# Tuning a minibinder against a response regulator receiver domain

The target, a response regulator receiver domain-containing protein from Flavobacteriaceae: MNIEVVIIDDDKILRKILTRIIQICDIAEKPLQFENGADALDFFVKENDKFKRRIIFLDINMPKMDGWEFIEKMDKHQLLHNQELFLLTSSIDKLDHVRAEQNPLIKEILIKPLTIDKLKSLSFLVH

The starting binder, 93 residues long: MTELERLIREIVKKYYKPFEEKFKLSKNLLHIVQEPDGDGVELTATYQDPDGNEYTYSETIPKDADEDDIEDDVISAVILLVTYVERKLEEER

Co-folded model of the target and the binder:
């Protein structure tokens, strides 16, 4: 099964790890990868496809444009409504979790690391 | 320090250690054994349940792997080690 996946995380090793997990779960072979929110935003704005459905794994803490700013700017362009957006965080910070729960554009906030079995637990969101 | 050892340390630091912290595992249960007589490096995860039973799982990374392949091999091995430990934690629920 091939579903379009996007990974936005400034750490190359973490992107490779998540890519491998996504492949093991048979979700996608070649996720799109961006090392910051600004490059990802530029891609989505230039594509300007409001109907294409993707799964987006978005790290909150990134240089240039953090995950929250990325969400805000994507929303201004109306580019999140058809996306399955998952936030990744290294922190159990209650403010980030409350903020994510209050935003209907965010499917779930996930505490790193994402594991095979956790990704599989999301399966009927992607099938 | 070899390239393999560096990759293992980096991937363990970025993936396995946060896994240990997330699940409040009280010991470093990942052992890295480099054996001169074998064909590579063996990574062993050990999980000790609350009753004191030990469970181990190992993956081997070949010494003769291409540098480009070795990073992917280390990543896959560490993912499988995490998966094994996570499933042992789930069995206790």
């Amino acid at each position: 099964m091939n579903i379009e996946v996007v990974i936005i995380d400034d750490d190359k090793i973490l992107r490779k790890i998540l890519t491998r997990i996504i492949q093991i779960c048979d979700i996608a072979e070649k996720p799109l990868q961006f090392e910051n929110g600004a490059d990802a935003l530029d891609f989505f704005v230039k594509e300007n496809d409001k109907f294409k459905r993707r799964i987006i794994f978005l790290d909150i803490n990134m240089p240039k444009m953090d995950g929250w700013e990325f969400i805000e700017k994507m929303d201004k362009h109306q580019l999140l409504h058809n996306q399955e957006l998952f936030l990744l965080t290294s922190s159990i910070d209650k403010l980030d979790h409350v903020r994510a729960e209050q935003n209907p554009l965010i499917k779930e906030i996930l505490i790193k690391p994402l594991t095979i079995d956790k990704l599989k637990s999301l399966s009927f969101l992607v099938h | 320090m070899t390239e393999l050892e560096r990759l293992i340390r980096e991937i363990v630091k970025k993936y396995y250690k946060p896994f240990e912290e997330k699940f409040k595992l009280s010991k470093n249960l990942l052992h890295i054994v480099q054996e001169p007589d074998g064909d590579g490096v063996e990574l062993t995860a050990t999980y000790q349940d609350p009753d004191g039973n030990e469970y181990t799982y190992s993956e081997t990374i070949p010494k003769d792997a291409d540098e480009d392949d070795i990073e992917d091999d280390v990543i896959s091995a560490v993912i499988l080690l995490v998966t094994y430990v996570e499933r042992k934690l789930e069995e206790e629920r």

The site combines a helical stretch of the target, including Ile13, Lys16, Ile17, Arg20 and Ile21, with its segment from Ile111 to Asp117. Binder helices 1 and 2 lie against it. Every structure and every shift in binding here comes from computation, not experiment. Below, residues belong to the binder unless marked as the target's.

## 1. p.Asp68Glu/p.Ser76Asp

In helix 2, Asp68 has no steady contact and Ser76 hydrogen-bonds to target Arg20. How does this pair of changes fare?

Predicted binding is stronger, and the variant becomes the current lead. Asp76 forms a salt bridge with target Arg20, while Glu68 stays clear of the target. The charge pairing is the likelier cause, though neither change is tested alone.

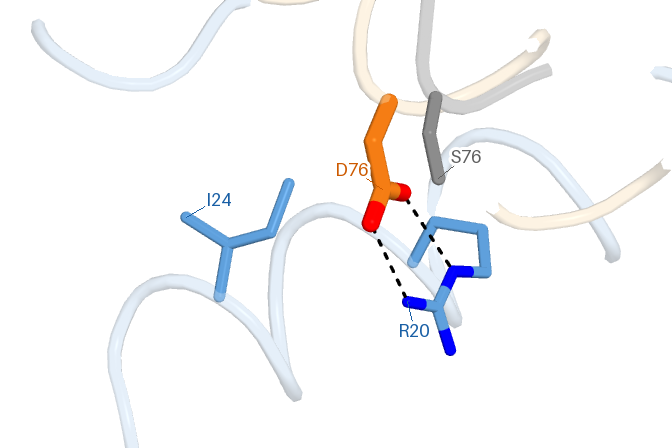
The p.Ser76Asp change near target Arg20 and Ile24, with the old side chain gray, the new one orange and target residues blue. Only one of the repeated predictions is pictured each time, with dashes for its possible hydrogen bonds; the text goes by what most predictions agree on, which may be fewer bonds.

## 2. p.Tyr15Trp

Tyr15, in helix 1, rests against target Ile17. What does a larger ring do here?

Computed binding goes down sharply. Trp15 touches target Leu14, Ile17 and Pro113, and Glu90 comes near the like-charged target Asp117. The bulkier ring may fit poorly despite its wider reach.

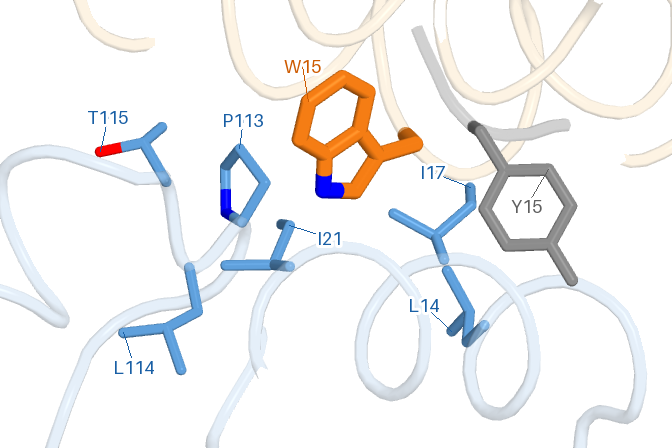
Position 15 in p.Tyr15Trp, with target Leu14, Ile17 and Pro113.

## 3. p.Tyr15Phe/p.Leu25Met

Tyr15 meets target Ile17, while Leu25, in a loop, has no steady contact. What follows when both are replaced?

The variant underperforms in silico. Phe15 touches target Ile17 and Pro113, and Met25 makes no lasting contact. Phe19 loses target Pro113 and Lys22 loses target Ile111, which may account for the decline.

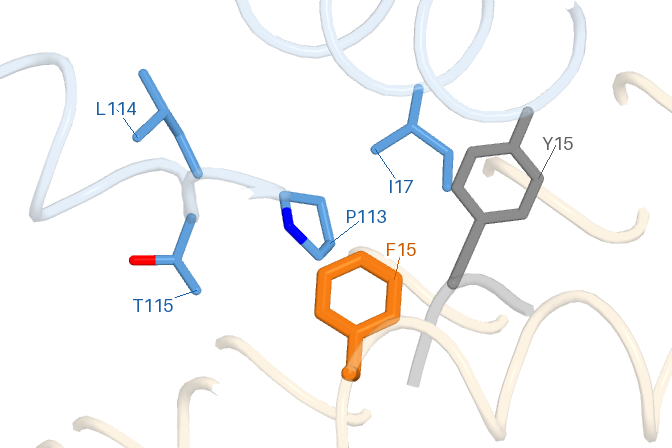
The p.Tyr15Phe change beside target Ile17 and Pro113.

## 4. p.Glu86Gly

Glu86, in helix 2, packs against target Thr115 and hydrogen-bonds to it. What happens without its side chain?

The modelled interface deteriorates badly. Gly86 loses these contacts, and glycine's flexibility may also weaken the helix.

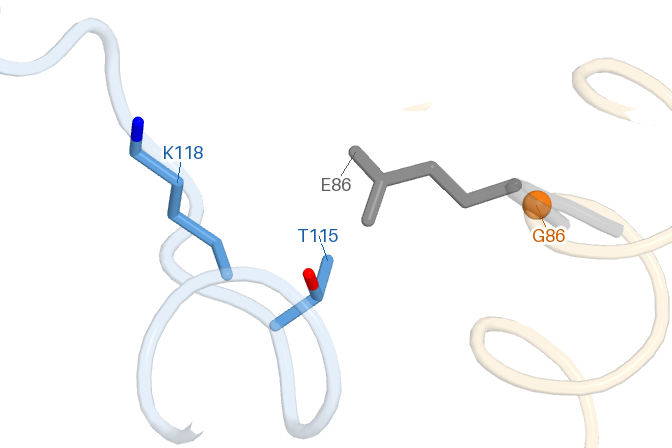
The p.Glu86Gly change near target Thr115 and Lys118.

## 5. p.Ile75Trp/p.Asp76Met

Ile75 lies against target Lys16 and Arg20, and Asp76 pairs with that arginine. How do larger, hydrophobic side chains compare?

Predicted binding is far weaker, and the binder cannot be placed reliably. Crowding by tryptophan and loss of the negative charge are both plausible causes.

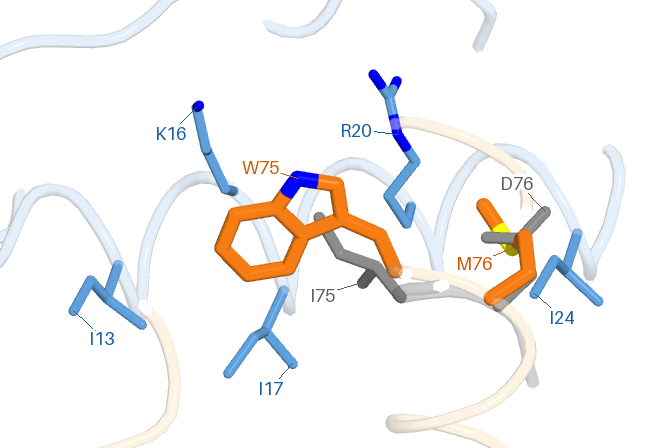
Both changes in p.Ile75Trp/p.Asp76Met, with target Lys16, Ile17 and Arg20.

## 6. p.Pro18Asp/p.Phe19Ile

Pro18 and Phe19, in helix 1, both touch target Pro113. What comes of exchanging their rings for aspartate and isoleucine?

Computed binding drops steeply. The binder shifts: Asp18 meets target Ile13, Ile19 only grazes it, and Lys22 trades the backbone of target Ile111 for a salt bridge with target Asp11. The rings probably help hold the helix in position.

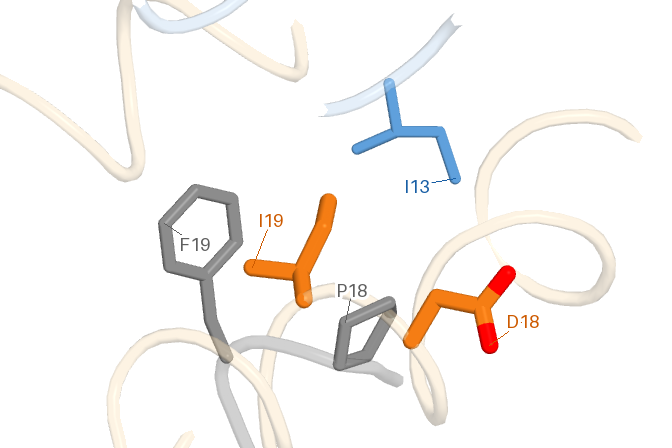
The p.Pro18Asp/p.Phe19Ile changes beside target Ile13.

## 7. p.Lys13Glu

Lys13, in helix 1, has no steady contact with the target. Does reversing its charge matter?

The modelled interface improves, and this becomes the current lead, retaining p.Asp68Glu/p.Ser76Asp. Glu13 makes no steady contact either, so direct contacts do not explain the gain.

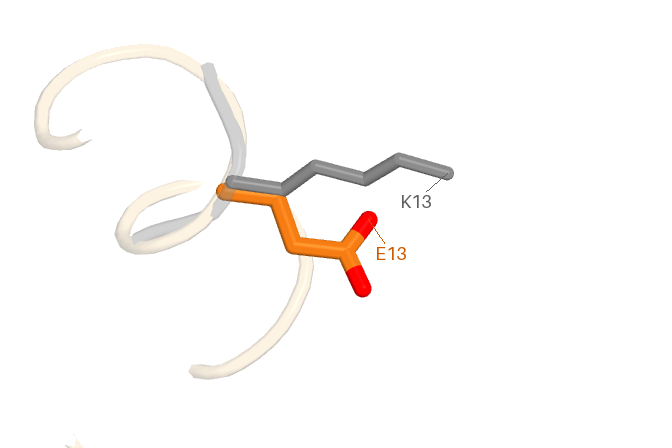
The p.Lys13Glu change, with no target residue near enough to show.

## 8. p.Pro18Tyr

In the current lead, Pro18 nestles against target Leu14, Ile17 and Pro113. How does tyrosine do there?

Predicted binding is weaker. Tyr18 hydrogen-bonds to target Asp11 and touches target Ile13, Leu14 and Ile17, but leaves target Pro113. Lys22 also stops packing against target Ile111. Compact proline seems to fit this hydrophobic spot better.

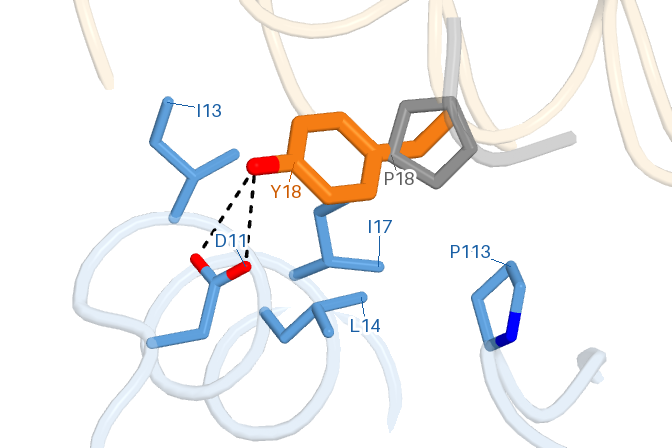
The p.Pro18Tyr change among target Asp11, Ile13, Leu14, Ile17 and Pro113.

## 9. p.Lys14Leu/p.Asp76Ala

Lys14 touches target Ile13, while Asp76 pairs with target Arg20 and touches target Ile24. What is the effect of making both nonpolar?

The variant underperforms by a wide margin in silico. The new leucine meets target Leu14, and Ala76 merely packs against target Arg20. Asp72 loses that arginine too, although Glu71 gains a salt bridge with target Lys16. Leaving the arginine unpaired is a likely cost.

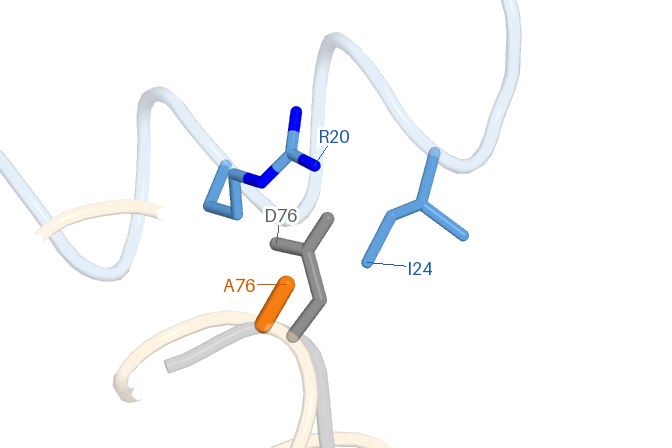
The p.Asp76Ala change near target Arg20 and Ile24.

## 10. p.Pro18Tyr/p.Lys22Thr

Pro18 touches target Leu14, Ile17 and Pro113. Lys22 packs against target Ile111 and Pro113 and hydrogen-bonds to their backbone. What does changing both do?

Computed binding goes down heavily, further than with p.Pro18Tyr alone. Tyr18 makes the same contacts as in variant 8, but Thr22 makes no steady ones. The extra loss points to position 22, where threonine is probably too short to reach the target backbone.

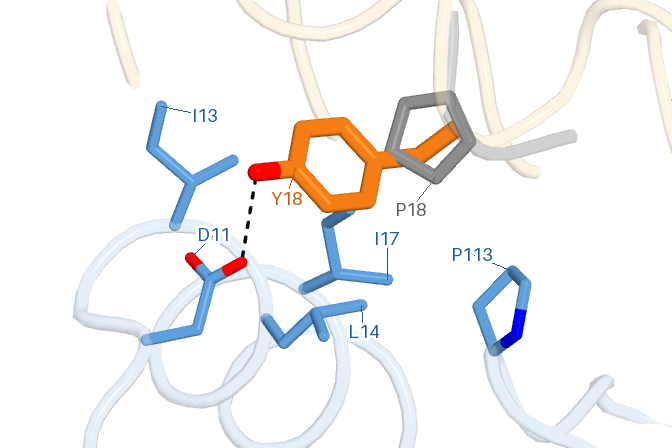
The p.Pro18Tyr change of this variant, with target Asp11, Ile13, Leu14, Ile17 and Pro113.

## 11. p.Asp72Leu/p.Ile75Met

Asp72, in helix 2, forms salt bridges with target Lys16 and Arg20, and Ile75 packs against both. How do leucine and methionine compare?

The modelled interface deteriorates. Leu72 touches target Arg20 without pairing charges, and Met75 meets target Lys16 and Ile17. The binder also shifts, moving Tyr15 from target Ile13 and Lys16 toward target Ile21. The lost salt bridges may be responsible.

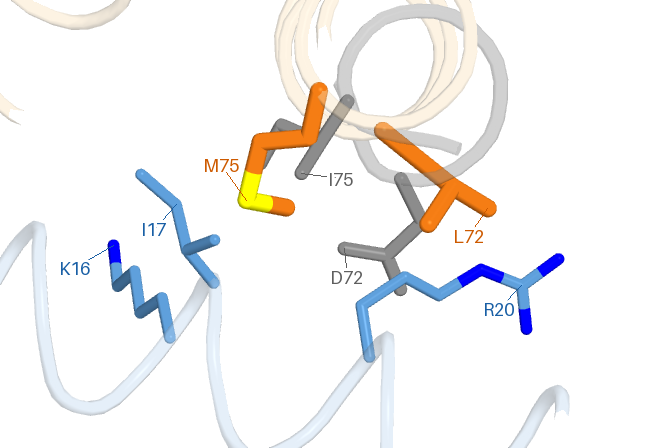
The p.Asp72Leu/p.Ile75Met changes beside target Lys16, Ile17 and Arg20.

## 12. p.Arg9Ala

Arg9, in helix 1, has no steady target contact. What does trimming it do?

Predicted binding is weaker. Ala9 also stays off the target, yet the binder shifts as in variant 11. The effect is presumably indirect, and the contacts do not reveal its cause.

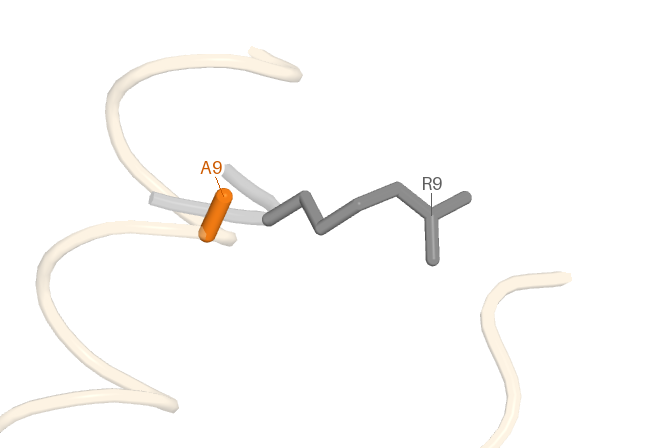
The p.Arg9Ala change, with no target residue in range.

## 13. p.Glu71Asp/p.Arg87Asn

In helix 2, Glu71 has no steady contact in the current lead, and Arg87 forms a salt bridge with target Asp117. What happens when both are shortened?

Computed binding goes down. Asp71 pairs with target Lys16, Asn87 only brushes target Asp117, and the same shift recurs. The new salt bridge may not make up for the lost one.

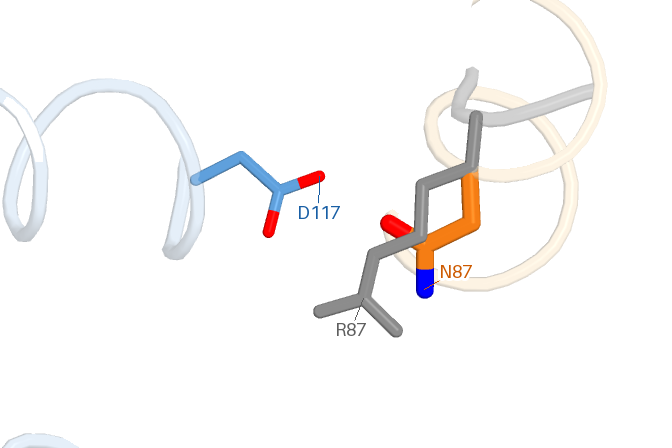
The p.Arg87Asn change beside target Asp117.

## 14. p.Phe19Tyr/p.Asp76Ser

Phe19 lies against target Ile17 and Pro113, and Asp76 pairs with target Arg20. How does a hydroxyl at each position fare?

This variant underperforms severely in silico. The binder shifts again, Tyr19 moves to target Thr115, and Ser76 offers target Arg20 only a hydrogen bond. Lost hydrophobic packing and lost charge could both contribute.

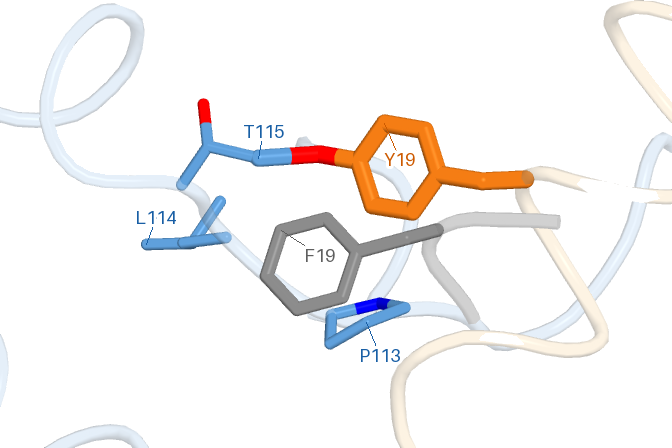
The p.Phe19Tyr change near target Pro113, Leu114 and Thr115.

## 15. p.Pro18Arg/p.Ile79Tyr

Pro18 touches target Leu14, Ile17 and Pro113, while Ile79, in helix 2, sits among target Ile17, Ile21, Ile24 and Ile116. What do larger side chains do here?

Predicted binding is much weaker, with no dependable binding position. Either a charge or a bulky ring could disrupt these hydrophobic contacts.

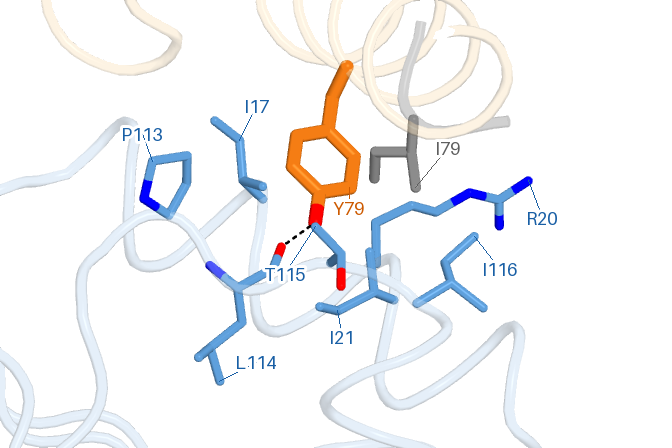
The p.Ile79Tyr change among target Ile17, Arg20, Ile21 and Ile116.

## 16. p.Tyr15Gln/p.Phe19Tyr

Tyr15 packs against target Ile13, Lys16 and Ile17, and Phe19 against target Ile17 and Pro113. What results from making both more polar?

The modelled interface deteriorates greatly, and the binder's placement becomes uncertain. Both changes probably make a poorer cover for the patch around target Ile17, though their effects cannot be separated.

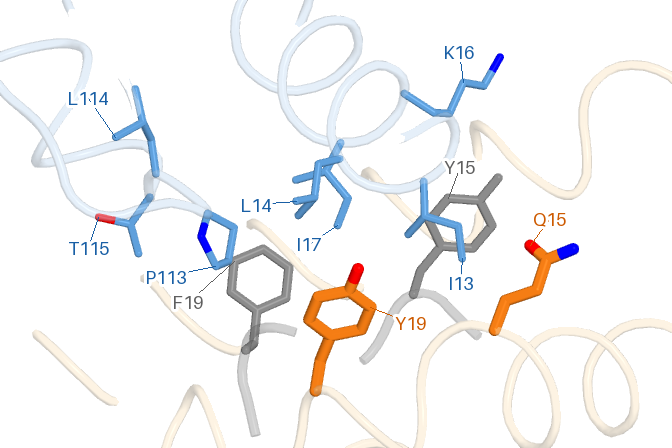
The p.Tyr15Gln/p.Phe19Tyr changes near target Ile13, Lys16, Ile17 and Pro113.

## What this target asks of a binder

The best design is variant 7, which carries p.Lys13Glu/p.Asp68Glu/p.Ser76Asp. Its predicted binding is far stronger than the starting binder's, and its interface is modelled with confidence.

Its sequence: MTELERLIREIVEKYYKPFEEKFKLSKNLLHIVQEPDGDGVELTATYQDPDGNEYTYSETIPKDADEEDIEDDVIDAVILLVTYVERKLEEER

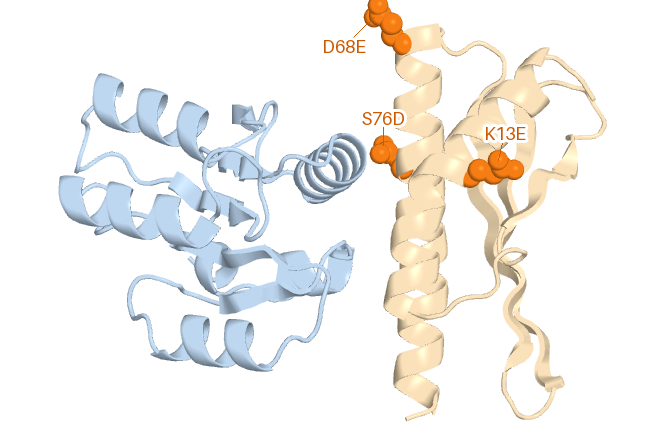
The final complex, with the target pale blue, the binder pale orange and the side chains that differ from the start as orange spheres.

The predictions favor a closely fitted hydrophobic center: aromatic Tyr15 and Phe19, compact Pro18 and aliphatic Ile79 around target Ile17, Ile21 and Pro113. Beside it they favor acidic Asp72 and Asp76 facing target Lys16 and Arg20, with Ile75 packed alongside. Long, basic side chains suit the other edge, where Lys22 reaches the target backbone at Ile111 and Pro113, and Arg87 pairs with target Asp117. Many of these preferences rest on paired changes and remain tentative.

The predictions disfavor extra bulk or polarity in the center, removing the acids near target Arg20, shortening Lys22 and placing glycine at 86. They also favor Glu13 and Arg9, so positions without steady target contacts should not be assumed free to change.